# Reshaping a nanobody against dihydroorotate dehydrogenase

The surface this nanobody covers on dihydroorotate dehydrogenase from Methanobacteriales consists mostly of loops, with many arginines and some hydrophobic side chains. The starting binder meets it with framework residues and a strongly acidic CDR3 loop. All structures here are models, and every binding outcome is a prediction drawn from them rather than a measurement.

Target sequence: MILHKKIRVVDSIRVLAPMAGISDAEFCLKLIPYGFDMVTLGGYNADRETSRAGRLIAQRGRPEFDFECSELRSIINHEASRIKEMFDVMVSVNIRALEPERMVEISSIESVDVVEINAHCRQPEITEIGAGQSMLLDPEFLEDFTAEVTRRAKSEVSVKIRGNVPGADTLGVAGVLADLGVDYIHLDAMKPGEDRADLELVSLVSGVKGDSILIGNNSVRDLESARAMLAAGADAVSVARAAISGRLGFNLRELKFNSD

Starting nanobody: DVQLVESGGGLVQPGGSLRLSCVASGFDLSKWDMGWVRQAPGKGLEWVSEIRTSGKTDQADSVKGRFAISRDNAKNTLYLQMNRLKPEDTAVYYCARGEDDIDEDGYAGQGTQVTVSS

Here is the predicted structure of the unmutated complex.
């Protein structure tokens, strides 16, 4: 018997990006009617080291980073189930972790369609312990971590990365992720010091993404910026700040992909 | 170094007013969308208001008609005028630079406490 991964027709994925402390089930439920196909819960801290960093962040006034990692499976199942009861959408969960086992455990939750490795967070307490965007500066660790998650996960696997991190090789990382067979590369195409996406970086990553679905993120604020992301080579678009009010000023169902 | 310093919070009775200030350094405030978020005790972050580089503003429904965001580009300073304050407005208020990943942005300040209590 030959096992085949389901090949996804990727011509219309509209993603609500993770926004820690904001993107819970209630927030996602408000936004889905604007035409999202996938919504992302979290970021959550899944292991002892990241949970300790989260408590330090909470001490400086960010309590949304403080979760009991022993309760995390129950929290995620509750939140994801609320969404699945109301809408037929994919639920992704963004996780900060240093132990791949934590990702694998979360991937087994039936209401979770995607586990997303957070290689994106730049909170100092997280980056100091080698998590978040610091994973981009340790490509051997990122490769080993991601390989273990991809091999063992019961769900699809996404990796969220930040572009233009000093010292990081964005194209090299994206190529390795593609070679490992991750389902999604979720690229925050930020350009430091600028209020716009780095569409050249999106195009470059599109050239090395292989069979992975490239989710383009950063400064998607309207249909024009969404179309620019797709034209640059992204397979999907991700909305963050434009949705922060719980409303969206445009309808994502109006996006036209290559096929009707 | 990018820094944002909030001030102007305090204790106020219901129906009162406060004006929050946020002084930016290390970047030109006029070239960024800027906003206010708040965090009530035991709650997550709540978006409050933003002002775009164009000058266009938007506010959360919970504060519309009561709060007004503005800025003084010459002083590199963002403001939030808060009128007709309610107990549910009690929170720590943060100003933030309008990066797409605001929730993970290291460029929010330490915040300023607003307490609305009789």
């Amino acid at each position: 018997m030959i096992l085949h991964k389901k090949i996804r027709v990727v011509d219309s994925i509209r993603v609500l990006a993770p926004m820690a402390g904001i993107s819970d089930a209630e927030f996602c439920l408000k936004l889905i009617p604007y035409g999202f196909d996938m919504v992302t819960l979290g970021g959550y801290n899944a292991d002892r080291e990241t949970s300790r960093a989260g408590r330090l962040i909470a001490q400086r006034g960010r309590p949304e980073f403080d979760f009991e990692c022993s309760e995390l499976r129950s929290i995620i199942n509750h939140e994801a189930s609320r969404i699945k009861e109301m809408f037929d959408v994919m639920v992704s969960v963004n996780i900060r972790a240093l132990e791949p086992e934590r990702m694998v455990e979360i991937s087994s939750i039936e209401s979770v369609d995607v586990v997303e490795i957070n290689a994106h967070c730049r909170q100092p307490e997280i980056t100091e312990i080698g998590a978040g965007q610091s994973m981009l500066l340790d490509p051997e660790f990122l490769e080993d971590f991601t390989a273990e998650v991809t091999r063992r996960a019961k769900s699809e696997v996404s990796v969220k990365i930040r572009g233009n991190v000093p010292g990081a090789d964005t194209l090299g990382v994206a190529g390795v992720l593609a070679d490992l067979g991750v389902d999604y590369i979720h690229l925050d195409a930020m350009k430091p010091g600028e209020d716009r996406a780095d569409l050249e970086l999106v195009s470059l990553v599109s050239g090395v993404k292989g069979d992975s679905i490239l989710i383009g993120n950063n400064s998607v604020r309207d249909l024009e910026s969404a179309r620019a992301m797709l034209a640059a080579g992204a397979d999907a678009v991700s909305v963050a700040r434009a949705a922060i009010s719980g409303r969206l000023g445009f309808n994502l169902r109006e996006l036209k992909f290559n096929s009707d | 170094d990018v820094q944002l310093v909030e001030s102007g919070g305090g204790l106020v009775q219901p129906g009162g007013s406060l004006r929050l200030s946020c002084v930016a350094s290390g970047f030109d405030l006029s070239k960024w969308d800027m906003g206010w978020v708040r965090q009530a005790p035991g709650k997550g972050l709540e978006w409050v208001s933003e002002i775009r580089t164009s000058g266009k503003t938007d506010q959360a429904d919970s504060v519309k008609g009561r709060f007004a965001i503005s800025r003084d580009n010459a002083k590199n300073t963002l403001y939030l005028q808060m009128n007709r304050l309610k107990p549910e407005d009690t929170a720590v208020y943060y100003c933030a630079r309008g990066e797409d990943d605001i929730d993970e942005d290291g460029y929010a300040g330490q915040g300023t406490q607003v307490t609305v209590s009789s």

Residues are numbered sequentially along each chain, without an antibody numbering scheme. Each variant is made from, and compared with, the best design so far, called the template.

## 1. Positions 50 and 58

Changing E to D at position 50 and D to P at position 58 is predicted to be neutral. The shorter acid at 50 keeps the salt bridge to target R241, while proline gives up the one to target R247. New contacts elsewhere, including binder I102 against target I244, may compensate. The starting design remains the template.

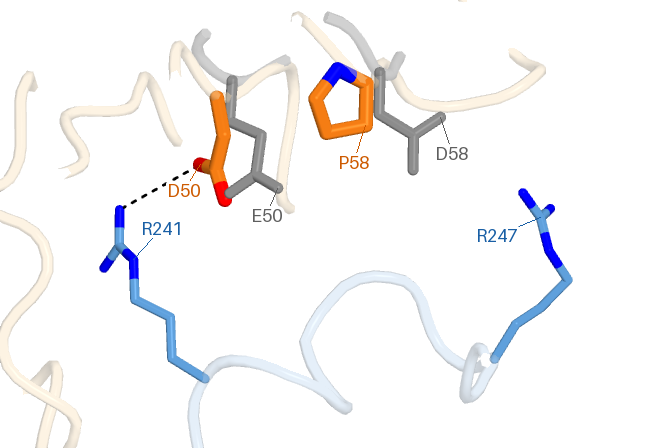
E to D at position 50 and D to P at position 58 with target R241 and R247, showing old side chains in gray, new ones in orange and target residues in blue. These views use one predicted model apiece and draw its polar contacts as dashes; a bond that most other predictions lack is treated as absent in the text.

## 2. Positions 32 and 104

With W to Y at position 32 and E to L at position 104, computed binding stays about level. Tyrosine loses the tryptophan's contact with target G193. Leucine cannot keep the salt bridge to target R96, and instead uses its backbone to hydrogen-bond with target R62 and Q123. The binder shifts, apparently trading contacts evenly, and neither change is kept.

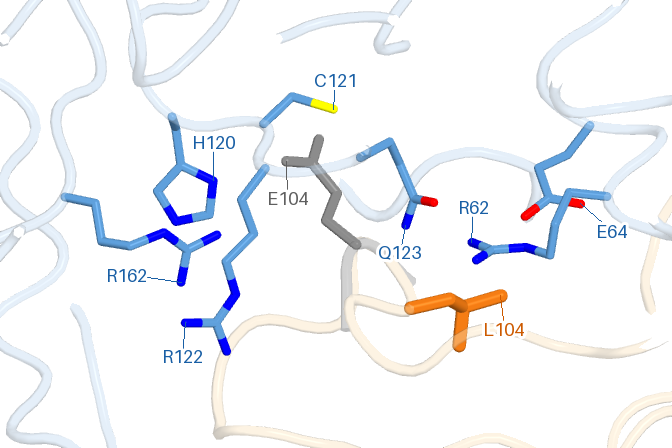
E to L at position 104, with target residues including R62, C121 and Q123.

## 3. Positions 100 and 107

Predicted affinity increases with D to E at position 100 and Y to R at position 107. The longer glutamate retains contact with target N218 and S219 and adds hydrogen bonds to N217 and the backbone of A240. Binder R107 puts a positive charge near target R122, which the tyrosine only grazed. Extra reach at 100 thus seems the likelier cause, though neither change is tested alone. Both enter the template.

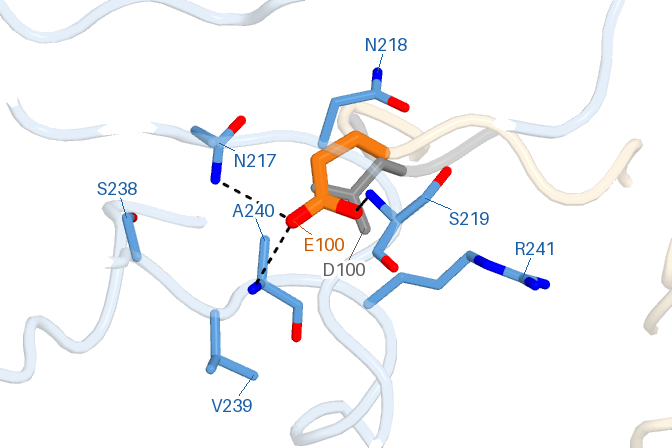
D to E at position 100, with target residues including N217, N218, S219 and A240.

## 4. Positions 33 and 103

Combining D to I at position 33 with D to G at position 103 leaves the modelled interaction much the same. Isoleucine forfeits salt bridges to target R221 and R241 but removes a like charge beside target D195, which may offset the loss. Glycine loses contact with target M19 and A20 while keeping the backbone hydrogen bond to R62. The template stands.

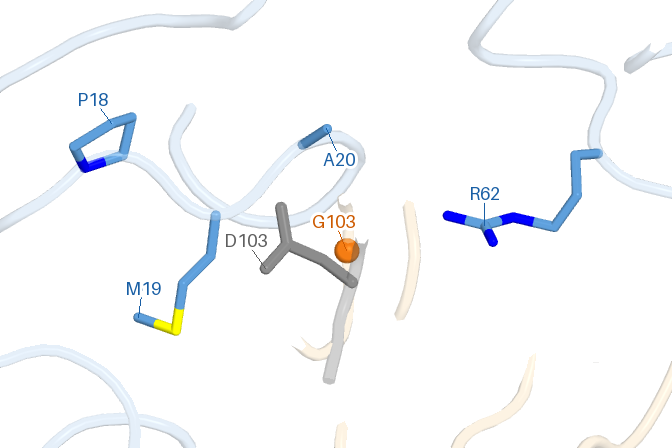
D to G at position 103, beside target P18, M19, A20 and R62.

## 5. Position 106

The single change of G to L at position 106 is predicted to be neutral. Glycine has no stable target contact, and leucine only brushes target R62, while binder D103 stops resting against target A20. The added bulk seems to find little to grip and is not retained.

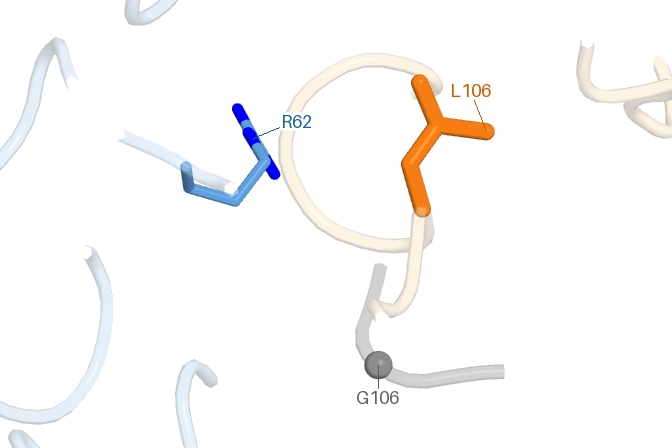
G to L at position 106 near target R62, with the old binder laid onto the new pose.

## 6. Position 104

Predicted affinity holds steady for E to N at position 104. The salt bridge to target R96 and the contact with C121 give way to contact with target R122 and a hydrogen bond to its backbone. A neutral polar group apparently serves as well as the acid in this setting. The template keeps E104.

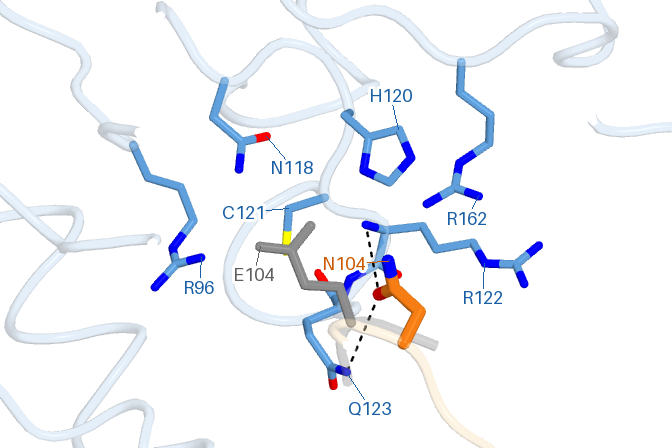
E to N at position 104, with target residues including R96, C121 and R122.

## 7. Positions 54 and 103

The variant with S to D at position 54 and D to W at position 103 is expected to be a stronger binder. Position 54 has no lasting target contact before or after. At 103, tryptophan gives up target A20 and lies against M19, I22 and I244, keeping the backbone hydrogen bond to R62. Binder E100 also gains a salt bridge to target R241. Covering hydrophobic side chains with a large ring plausibly explains the gain, although D54 may contribute. Both changes are carried forward.

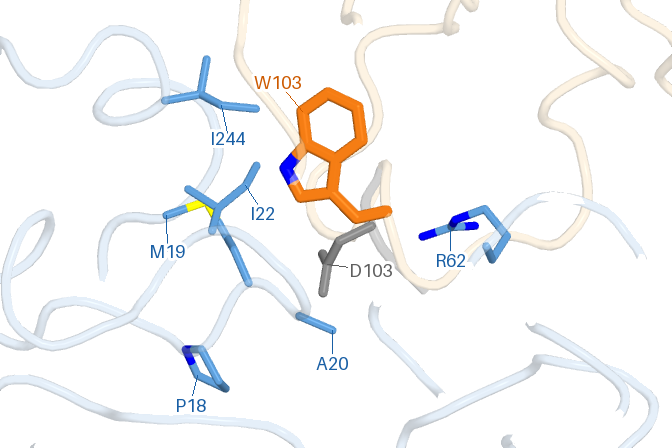
D to W at position 103, with target residues including M19, I22, R62 and I244.

## 8. Positions 101 and 105

Computed binding goes down with D to S at position 101 and D to A at position 105. In the template, D101 forms salt bridges with target R122 and R162, and D105 also pairs with R122. Neither small, uncharged replacement holds on to the target, and binder E100 and E104 lose salt bridges too. These arginines appear to need acidic partners, so both aspartates stay.

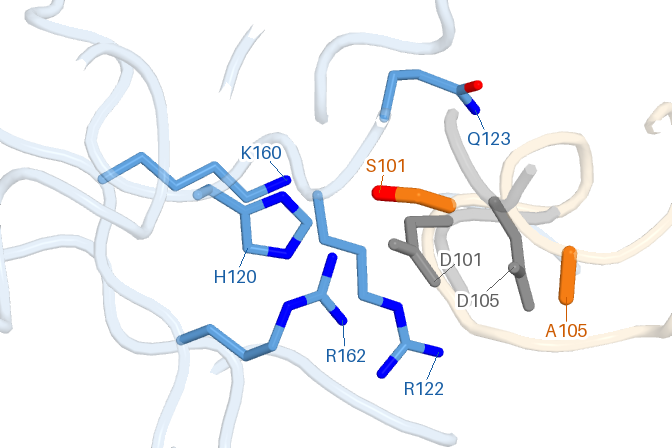
D to S at position 101 and D to A at position 105, with target residues including H120, R122 and R162.

## 9. Positions 100 and 104

Pairing E to D at position 100 with E to Q at position 104 is predicted to be deleterious. The shorter aspartate no longer reaches target N217 or R241, consistent with variant 3. Glutamine loses the salt bridge to target R96 and merely skims R62, and binder D105 loses its bridge to target R122. The cost cannot be assigned to either change, and both are dropped.

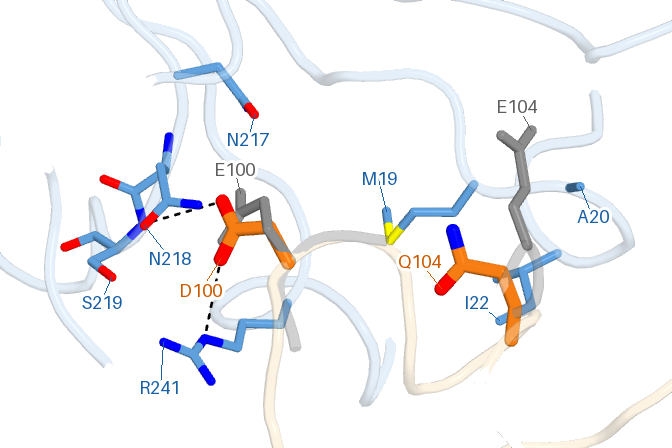
E to D at position 100 and E to Q at position 104, with target residues including N217, N218, S219 and R241.

## 10. Positions 58 and 98

After D to L at position 58 and G to K at position 98, the modelled interaction gets weaker. Leucine removes the salt bridge to target R247. Lysine keeps the backbone hydrogen bond to target R241 but lays a positive side chain against that arginine. The binder moves, and its W32 parts from target E194 and D195. Either change could be responsible, and the template is unaltered.

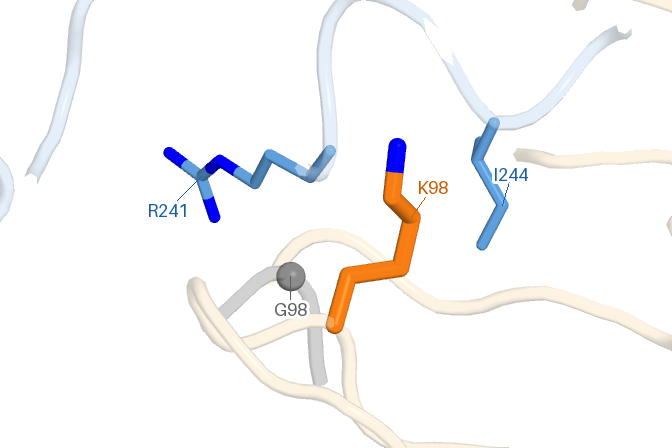
G to K at position 98, near target R241 and I244.

## 11. Position 58

On its own, D to Y at position 58 decreases predicted affinity. Tyrosine offers no stable contact in place of the salt bridge to target R247, and binder E100 and E104 also lose salt bridges. Since variant 1 gives up the R247 bridge at no net cost, the penalty may depend on the replacement or on the surrounding sequence. The template retains D58.

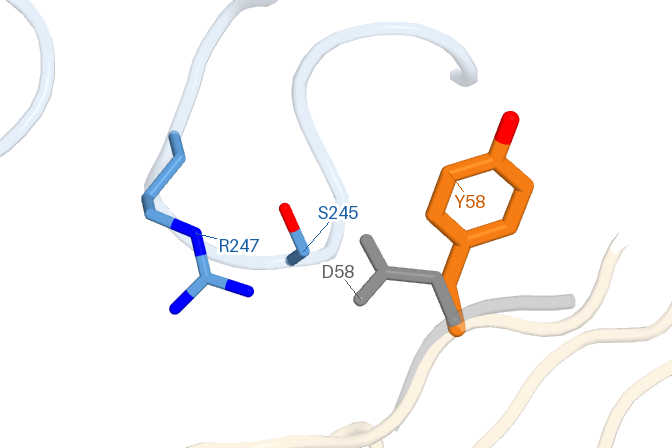
D to Y at position 58, beside target S245 and R247.

## 12. Positions 98 and 106

A weaker binder is expected from G to D at position 98 with G to S at position 106. Aspartate keeps the backbone hydrogen bond to target R241 without adding a salt bridge, and serine, like the glycine it replaces, makes only glancing contact. The contacts do not explain the decline, though the loop may need glycine's backbone freedom. Both glycines stay.

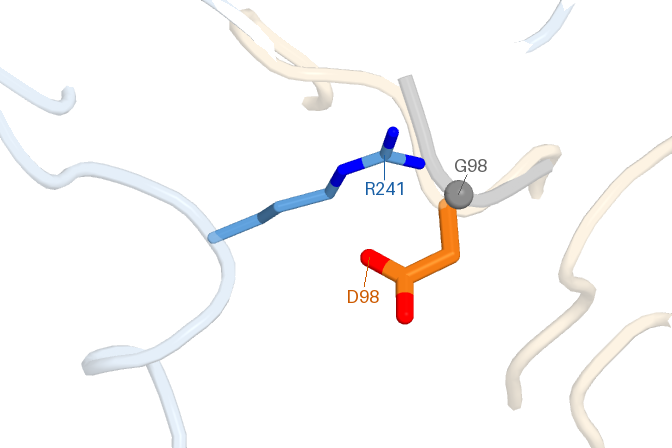
G to D at position 98, next to target R241.

## 13. Position 104

Computed binding goes up sharply with E to W at position 104. In place of the salt bridge to target R96 and the backbone hydrogen bond to Q123, tryptophan nestles against target I22, R62, P63 and I244. The binder repositions: its L45 gains a backbone hydrogen bond with target G61, while its E99 loses a salt bridge to target R122 and its E100 leaves target N217.

Leucine brings no such gain in variant 2, suggesting that the broad ring matters beyond hydrophobicity alone, although that variant has a different template and a second change. W104 joins the template.

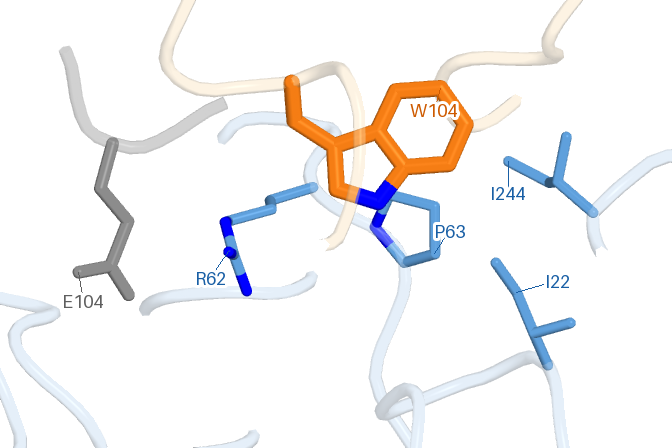
E to W at position 104 among target I22, R62, P63 and I244, with the old binder laid onto the new pose.

## 14. Positions 58 and 102

Together, D to I at position 58 and I to E at position 102 are predicted to be strongly deleterious. In the template, D58 bonds with target S245 and R247, and I102 rests on target M19. The variant cannot be placed reliably on the target, so its contacts are unknown. Removing an acid beside arginine and adding a charge beside methionine could both hurt. Neither change is kept.

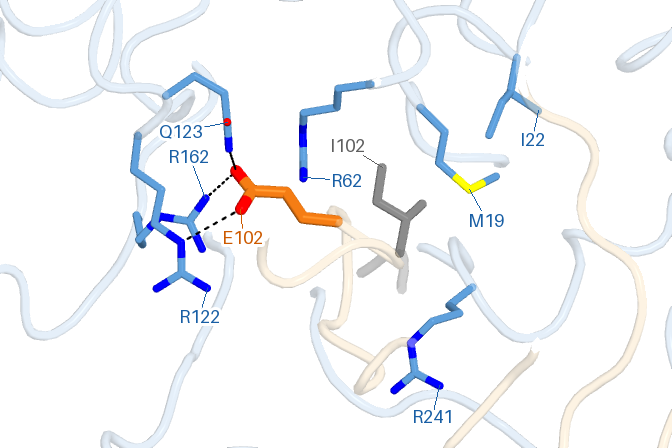
I to E at position 102, with target residues including M19, I22 and R62.

## The resulting design

Variant 13 is the best overall, with a confidently modelled interface and far stronger predicted binding than the start. It carries S to D at position 54, D to E at position 100, D to W at position 103, E to W at position 104 and Y to R at position 107.

Final nanobody: DVQLVESGGGLVQPGGSLRLSCVASGFDLSKWDMGWVRQAPGKGLEWVSEIRTDGKTDQADSVKGRFAISRDNAKNTLYLQMNRLKPEDTAVYYCARGEEDIWWDGRAGQGTQVTVSS

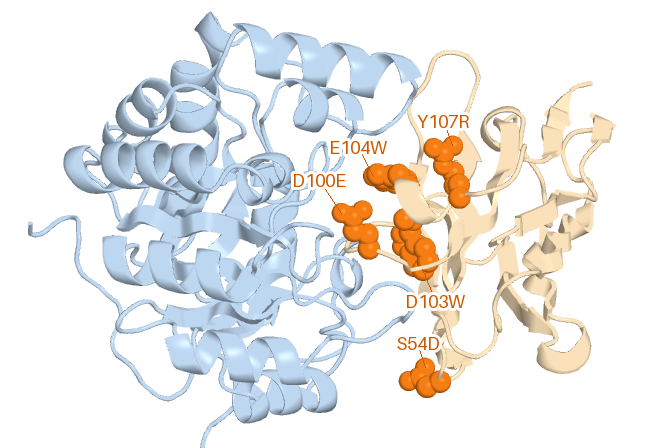
The whole final complex, with the target pale blue, the binder pale orange and side chains that differ from the start as orange spheres.

## What this target wants from a binder

The predictions favor a hydrophobic CDR3 tip flanked by acids. Binder I102 meets target M19, W103 lies against target R241 and I244, and W104 covers target I22, R62, P63 and I244. Tryptophan at 104 has the clearest support, because its predicted gain comes from a single change.

Around this tip, acids suit the target's arginines. In the final pose, binder E100 pairs with target R122 and R162, binder D105 with target R62 and R122, and binder D58 and D61 with target R247. Binder W32, L45 and W47 extend the interface over neighboring surface.

The predictions argue against removing the acids at 101 and 105 together, replacing both glycines at 98 and 106, and putting bulky uncharged residues at 58, especially alongside a charge at 102. Still, a salt bridge is not always worth preserving: where a large aromatic side chain can reach the hydrophobic patch around target I22 and I244, the models prefer it to an acid.